# Shaping a minibinder for the terminase small subunit

The target is the terminase small subunit, a protein that helps bacteriophages recognize their DNA for packaging.

Target sequence, possibly a single domain: MSWERINVANGKYKEWLKKDKLKRLEHMARNGARDIDIAKKIGISKVTLYEWKKRFPEFAEALKKGKDEYDDEVEEALFNLTKGYYVEEETVKIEENEEGKRTAVRKKTKRYIPPNVTAMIYWLQNRRGDRWKTKATEFQNNQTQINKERLKLEKEKQEDKW

The starting minibinder has 77 residues: SPEEDIRIIQEMQALAVQMVFFLRDNGAPRRLRKAVFRRLTDAVNAARSGAEDPASALRRLQEIIRRGREAVERANQ

Folding the sequences together gives this model.
Amino acid sequence: MSWERINVANGKYKEWLKKDKLKRLEHMARNGARDIDIAKKIGISKVTLYEWKKRFPEFAEALKKGKDEYDDEVEEALFNLTKGYYVEEETVKIEENEEGKRTAVRKKTKRYIPPNVTAMIYWLQNRRGDRWKTKATEFQNNQTQINKERLKLEKEKQEDKW
Amino acid sequence: SPEEDIRIIQEMQALAVQMVFFLRDNGAPRRLRKAVFRRLTDAVNAARSGAEDPASALRRLQEIIRRGREAVERANQ
């Protein structure tokens, strides 16, 4: 396939492949700018940005580096939110001595609460994107699309009755 | 009860995880997401340690999420 068929916006890519511009793109991605935000800011379409990422390794690497640093912050937050922890529990036991006298004996123990498995599974599925999607996730996505089409048809029926 | 407190904390963790991904998926600016991450973690840890009643911490967490969603919408306009 000829590279002339790839949308390379009249040489704008050459300016943005310079070292200072690649660092600027990295900073945008690190700050949470999505591909559509970046495309808008540098004056190209999202499709053009996609083709630049495919064709120019330096461009793809700069955006990936910024995104990986952003993802590291997300992973740290998720770990802190889901990790296991200890709670103190106090139990009270009534003990009776040889003379029949009853006393309250208080005992403090630590109980380990394991990591939240449901939240960790959600994290792992979202961390890996499409690479590790489950069939359940795909089914849920398809069901959402079906519901959107049903809503669209209901609106069309209401307009026809008009 | 200790079991009810643990259940509330588990709900808080699930909501917080969903909010972390919401911020990622909506391109939240770095300063906003870091502030929200810190507040989410502080609320969960307050409940974990017993420094705050879990039901109270859950309500505070829900408010953090509400304000965070509004802030993301403003940043994307």
């Amino acid at each position: 396939m000829s590279w002339e068929r790839i949308n390379v916006a009249n040489g704008k890519y050459k300016e943005w492949l310079k070292k200072d511009k690649l660092k600027r793109l990295e900073h945008m991605a690190r700050n949470g700018a999505r591909d559509i935000d970046i495309a808008k800011k540098i004056g190209i379409s999202k499709v053009t940005l996609y083709e630049w990422k495919k064709r120019f390794p330096e461009f793809a690497e700069a955006l990936k580096k910024g995104k990986d640093e952003y993802d590291d912050e997300v992973e740290e937050a998720l770990f802190n939110l889901t990790k296991g922890y200890y709670v103190e529990e106090e139990t009270v036991k009534i003990e009776e001595n040889e003379e029949g006298k009853r006393t309250a004996v208080r005992k403090k123990t630590k109980r380990y609460i394991p990591p939240n498995v449901t939240a960790m599974i959600y994290w792992l599925q979202n961390r890996r994107g499409d690479r590790w999607k489950t069939k359940a996730t795909e089914f849920q996505n398809n069901q959402t699309q079906i519901n959107k089409e049903r809503l669209k048809l209901e609106k069309e029926k209401q307009e026809d009755k008009w | 009860s200790p079991e009810e407190d643990i259940r509330i904390i588990q709900e808080m963790q699930a909501l917080a995880v969903q909010m972390v991904f919401f911020l990622r998926d909506n391109g939240a600016p770095r300063r906003l997401r870091k502030a929200v991450f810190r507040r989410l973690t502080d609320a969960v840890n307050a409940a974990r340690s017993g420094a705050e009643d879990p039901a109270s911490a859950l309500r505070r967490l829900q408010e953090i999420i509400r304000r965070g969603r509004e802030a993301v919408e403003r940043a994307n306009q």

The site centers on the target helix bearing Y70, V74, L78 and L81, flanked by a helix bearing Y122 and strands bearing Y85 and I113. The binder meets it with its first two helices. All structures and binding changes here come from computation, not experiment.

Each design adds mutations to the best binder so far, the incumbent.

## 1. V17D and N76H

Binder V17 rests against target L78, A119 and Y122, while binder N76 has no steady partner. The pair is predicted to weaken binding sharply, leaving no reliable pose. Burying a charged aspartate among hydrophobic side chains is the likely cost.

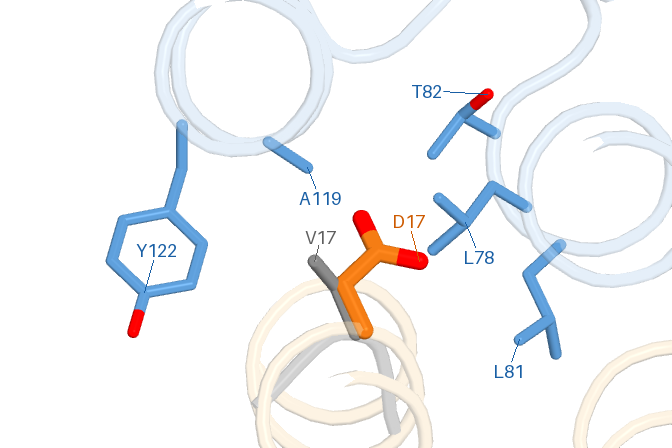
V17D on the incumbent's pose near L78, A119 and Y122, with the old side chain gray, the new one orange and target residues blue. These views use one predicted model apiece and draw its polar contacts as dashes; the text goes by what most predictions agree on, which may be fewer bonds.

## 2. Q18E and F21L

Binder Q18 makes no lasting contact, and F21 touches target L78, Y122, W123 and N126. This design is predicted to bind more tightly and becomes the incumbent. L21 keeps those partners except W123, and E18 stays unengaged. Leucine may fit more comfortably, though neither mutation is tested alone.

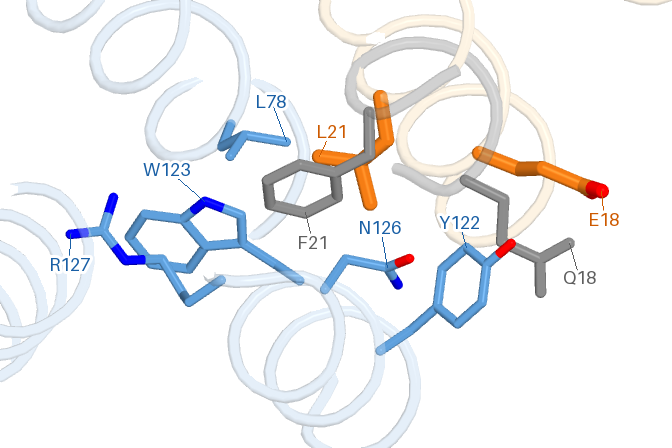
F21L and Q18E with target L78, Y122, W123 and N126.

## 3. K34R and F37V

On the second helix, K34 lies against target E73, and F37 covers target V74 and A77. Predicted binding is much weaker, and no convincing pose emerges. Valine's poor helix propensity may contribute, but the old contacts cannot separate the two mutations.

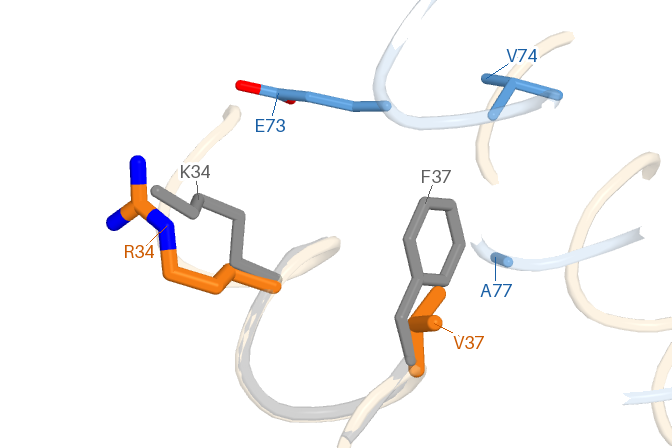
F37V and K34R on the incumbent's pose, near target E73, V74 and A77.

## 4. A16I and R48Y

Binder A16 sits against target L81. R48 hydrogen-bonds to the target backbone at N80, L81 and K83 and leans on Y85. The mutations are predicted to weaken binding greatly, with no dependable pose. Tyrosine cannot reproduce arginine's fan of hydrogen-bond donors, and isoleucine may crowd L81.

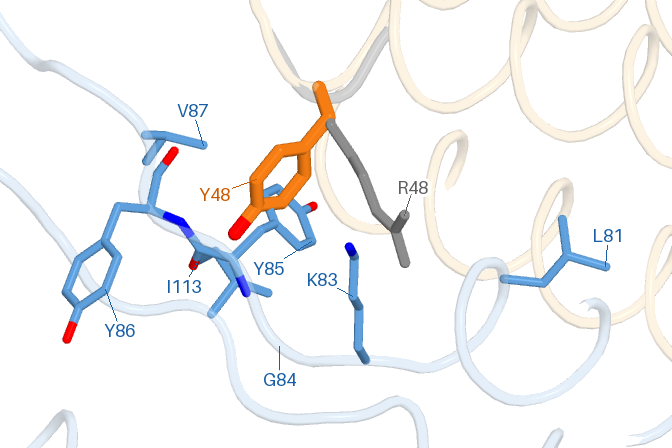
R48Y on the incumbent's pose, near target L81, K83 and Y85.

## 5. R30M and F37W

Binder R30 contacts target R30 and N31 and forms a salt bridge with target E73; F37 covers target V74 and A77. The design is predicted to bind more weakly. M30 retains only N31, while W37 adds target Y70. The extra ring contact may not repay the lost salt bridge.

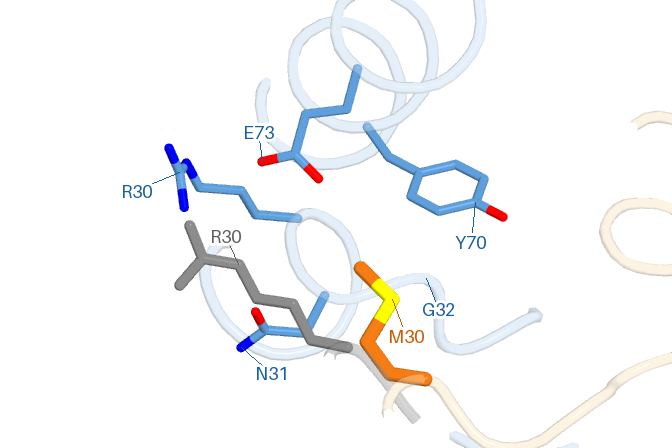
R30M with target R30, N31 and E73.

## 6. R24Y and F37I

Binder R24 lies along target Y70, V74 and N126, and F37 meets target V74 and A77. Together the changes are predicted to weaken binding. Y24 hydrogen-bonds to target E73 but leaves N126, and I37 touches only A77. Awkward fit of either new side chain is possible, but the contacts don't settle it.

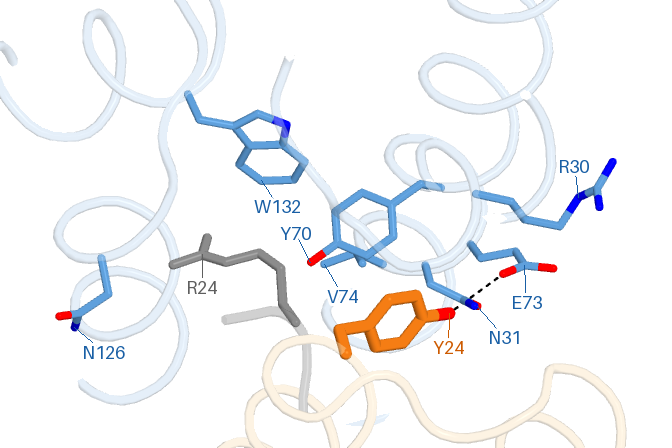
R24Y with target Y70, E73, V74 and N126.

## 7. A16F and R48K

Binder A16 faces target L81, beside the stretch of backbone that R48 grips. Binding is predicted to be far weaker, without a trustworthy pose. Lysine keeps the charge but lacks arginine's broad guanidinium group. Phenylalanine could also be too bulky, so the blame remains shared.

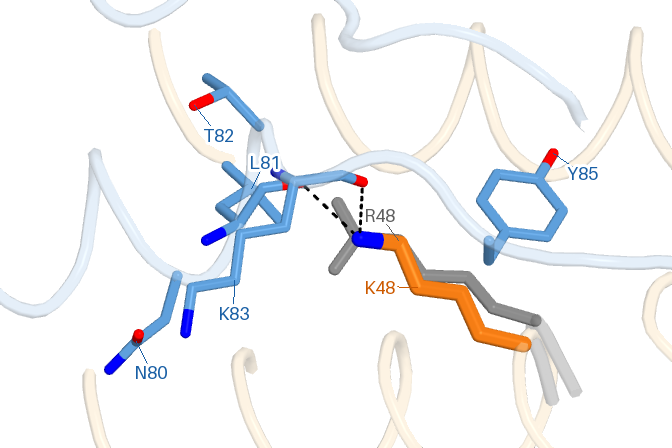
R48K with target N80, L81, K83 and Y85.

## 8. Q10R and R33F

The backbone of binder Q10 hydrogen-bonds to target N116. R33 touches target Y70, bonds to the backbone of target R30 and pairs with target E73. These mutations are predicted to strengthen binding, and both carry forward.

R10 keeps the backbone bond. F33 nestles against Y70, E73 and V74, while the backbones of binder D25 and A28 gain hydrogen bonds to target R34 and Y70, respectively. A ring plausibly suits this partly greasy surface better than a charge, though R10 may also help.

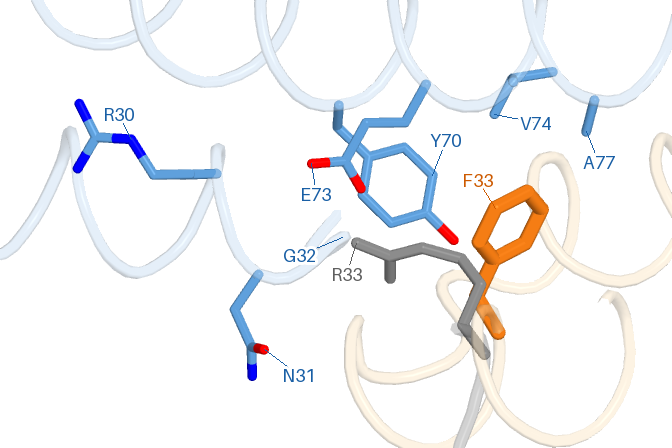
R33F with target Y70, E73 and V74.

## 9. D25Q and F33Y

Binder D25 bonds through its backbone to target R34, and F33 sits among target Y70, E73 and V74. The pair is predicted to bind much more weakly. Q25 only grazes R34. Y33 bonds to the E73 backbone and keeps V74 but loses Y70. The hydroxyl may pull the ring out of place, and losing a negative charge near R34 could add to the cost.

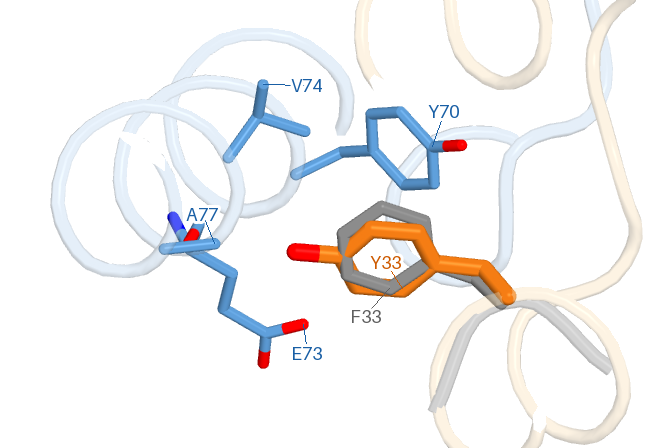
F33Y with target Y70, E73 and V74.

## 10. L23I and R24L

Binder L23 just brushes target Y70, while R24 lies along target Y70, V74 and N126. A large weakening of binding is predicted. I23 remains peripheral, L24 touches target V74 and R127, and binder L21 loses target L78. These branched side chains may disturb how the first helix seats.

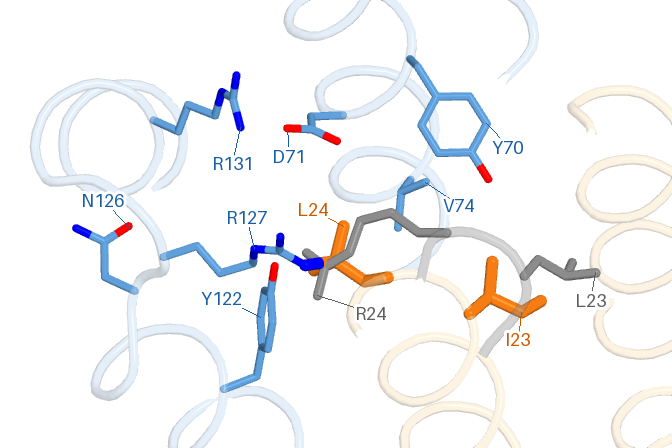
R24L and L23I with target Y70, V74, N126 and R127.

## 11. P2L and T41I

Binder P2 has no stable contact, and T41 scarcely reaches target L81. The design is predicted to bind more tightly and takes over as incumbent. L2 now lies against target V87 and E89, and I41 against target N80 and L81. Both add hydrophobic surface where there was little contact, so either could explain the gain.

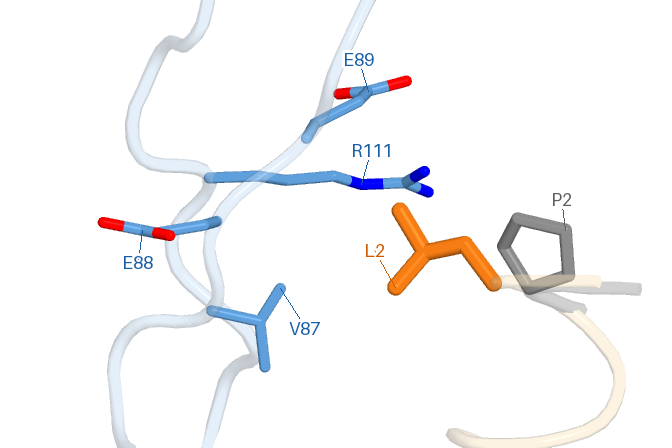
P2L with target V87 and E89.

## 12. I6V and L21R

Binder I6 rests on target I113, and L21 on target L78, Y122 and N126. The substitutions are predicted to weaken binding severely, and the pose shifts. V6 still reaches I113, but R21 finds no steady partner, and binder E3 loses its salt bridge to target R111. A charge on this hydrophobic patch probably displaces the helix.

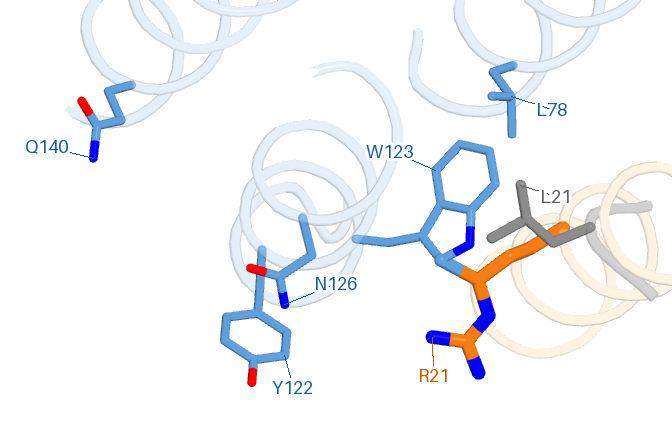
L21R with target L78, Y122 and N126.

## 13. Q13Y and V20F

Binder Q13 hydrogen-bonds to target N116 and the L81 backbone, while V20 touches target L78. Predicted binding falls steeply, and no credible pose remains. Tyrosine cannot mimic glutamine's bridging amide, and either ring may be too large here.

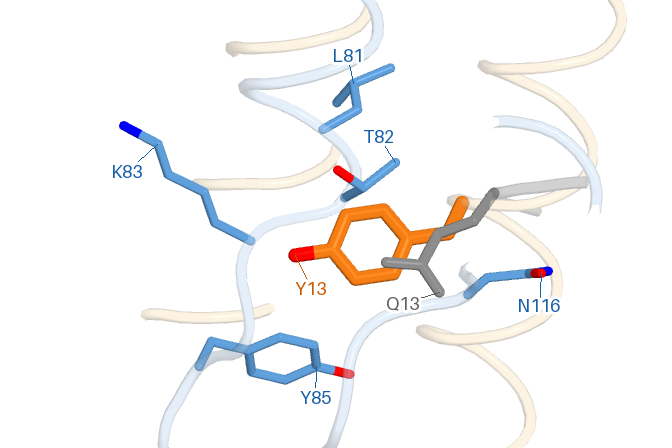
Q13Y with target L81 and N116.

## 14. L2I and R48D

Binder L2 contacts target V87 and E89, and R48 holds the target backbone at N80, L81 and K83. This variant is predicted to bind far more weakly, with no reliable placement. Aspartate would repel the carbonyl oxygens that arginine can bond. Its partner mutation is conservative, which strengthens the suspicion that R48 is an anchor.

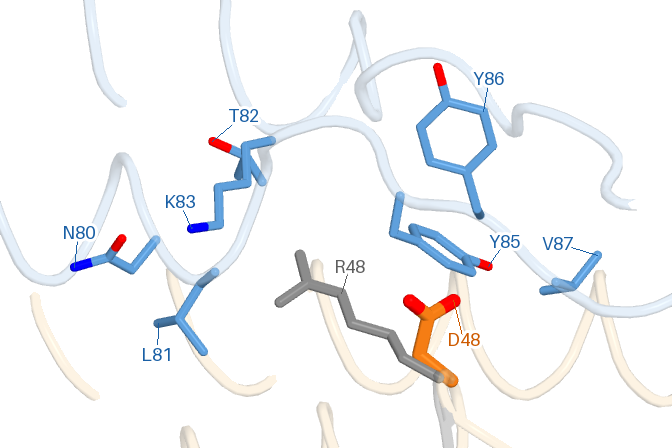
R48D on the incumbent's pose, near target N80, L81 and K83.

## 15. R24A and F37A

Binder R24 touches target Y70 and V74 and bonds to N126; F37 now covers target A77 and L81. Predicted binding is essentially unchanged, so the incumbent stays. A24 keeps V74 and A37 skims A77, while binder V17, V20 and R30 gain contacts. Neither large side chain seems essential, perhaps because neighbors compensate. Earlier losses involving these positions may reflect poor fit or the accompanying mutations.

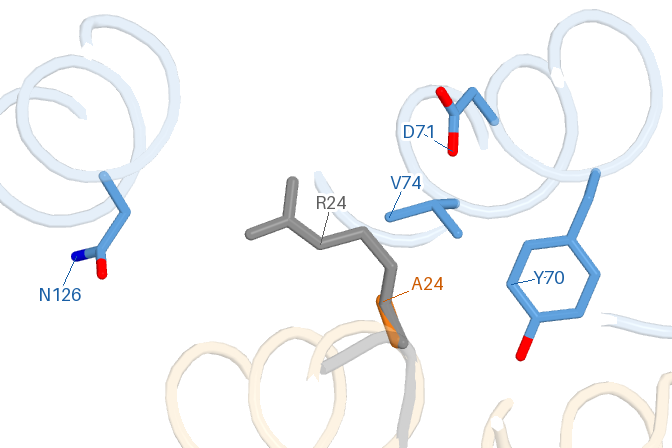
R24A with target Y70, V74 and N126.

## 16. F33I and I41N

Binder F33 meets target Y70, E73 and V74, and I41 meets target N80 and L81. The changes are predicted to weaken binding. I33 keeps only Y70, N41 keeps only L81, and binder V44 loses L81. Thinner hydrophobic coverage at both spots is a reasonable explanation.

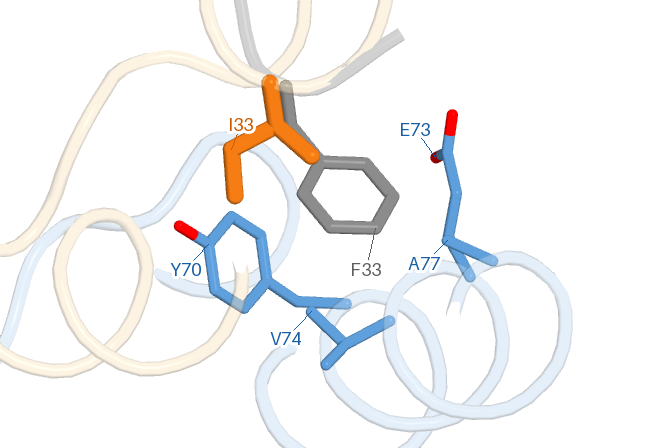
F33I with target Y70, E73 and V74.

## 17. V17L and A28F

Binder V17 touches target L78 and W123, and the backbone of loop residue A28 bonds to target Y70. The design is predicted to bind much more weakly. L17 adds target A119 and F28 keeps the bond, but binder R30, F33 and I41 each lose contact with part of the site. Added bulk may lever the second helix away.

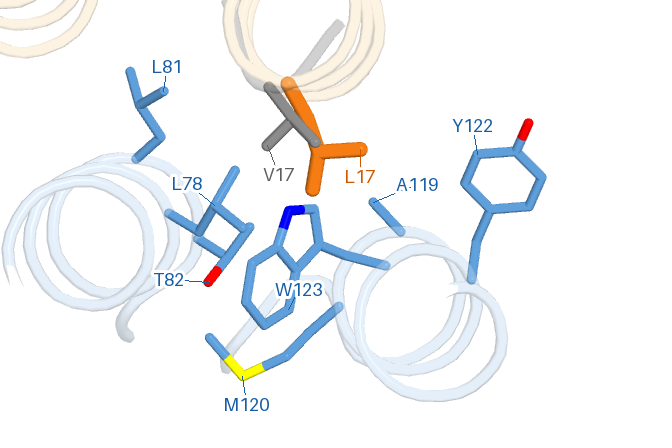
V17L with target L78, A119 and W123.

## 18. R30Y and K34L

Binder R30 hydrogen-bonds with target N31 and forms a salt bridge with target E73, which K34 only skims. The pair is predicted to weaken binding substantially. Y30 still bonds to N31 and E73, but without charge pairing, and L34 has no lasting contact. Removing positive charge near E73 probably hurts.

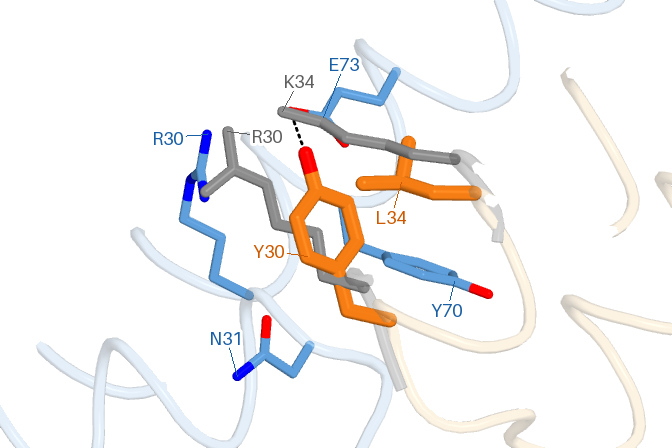
R30Y and K34L with target N31 and E73.

## What this target wants

Design 11 is the overall best, carrying P2L, Q10R, Q18E, F21L, R33F and T41I. It is predicted to bind far more tightly than the start, with a confidently modelled interface.

Final sequence: SLEEDIRIIREMQALAVEMVLFLRDNGAPRRLFKAVFRRLIDAVNAARSGAEDPASALRRLQEIIRRGREAVERANQ

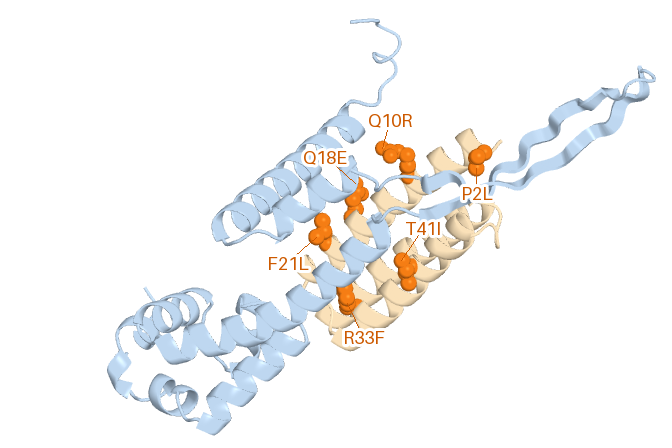
The final complex, with the target pale blue, the binder pale orange and changed side chains as orange spheres.

The predictions favor a compact hydrophobic face around target L78 and L81: binder A16, V17, V20 and L21, backed by I41 and V44. They also favor phenylalanine at binder 33, against target Y70 and V74, and hydrophobic side chains at binder 2 and 6, against target V87 and I113.

The favored polar anchors are binder R48 on the target backbone, Q13 bridging target L81 and N116, and binder R30 paired with target E73. Binder 24 and 37 tolerate alanine together, though other replacements fare poorly.

Since every mutation came with a partner, individual roles remain inferences. Still, the predictions argue against charges at binder 17 or 21, extra bulk at 16, 17 or 20, a hydroxyl on the ring at 33, and replacing the arginine at 30 or 48.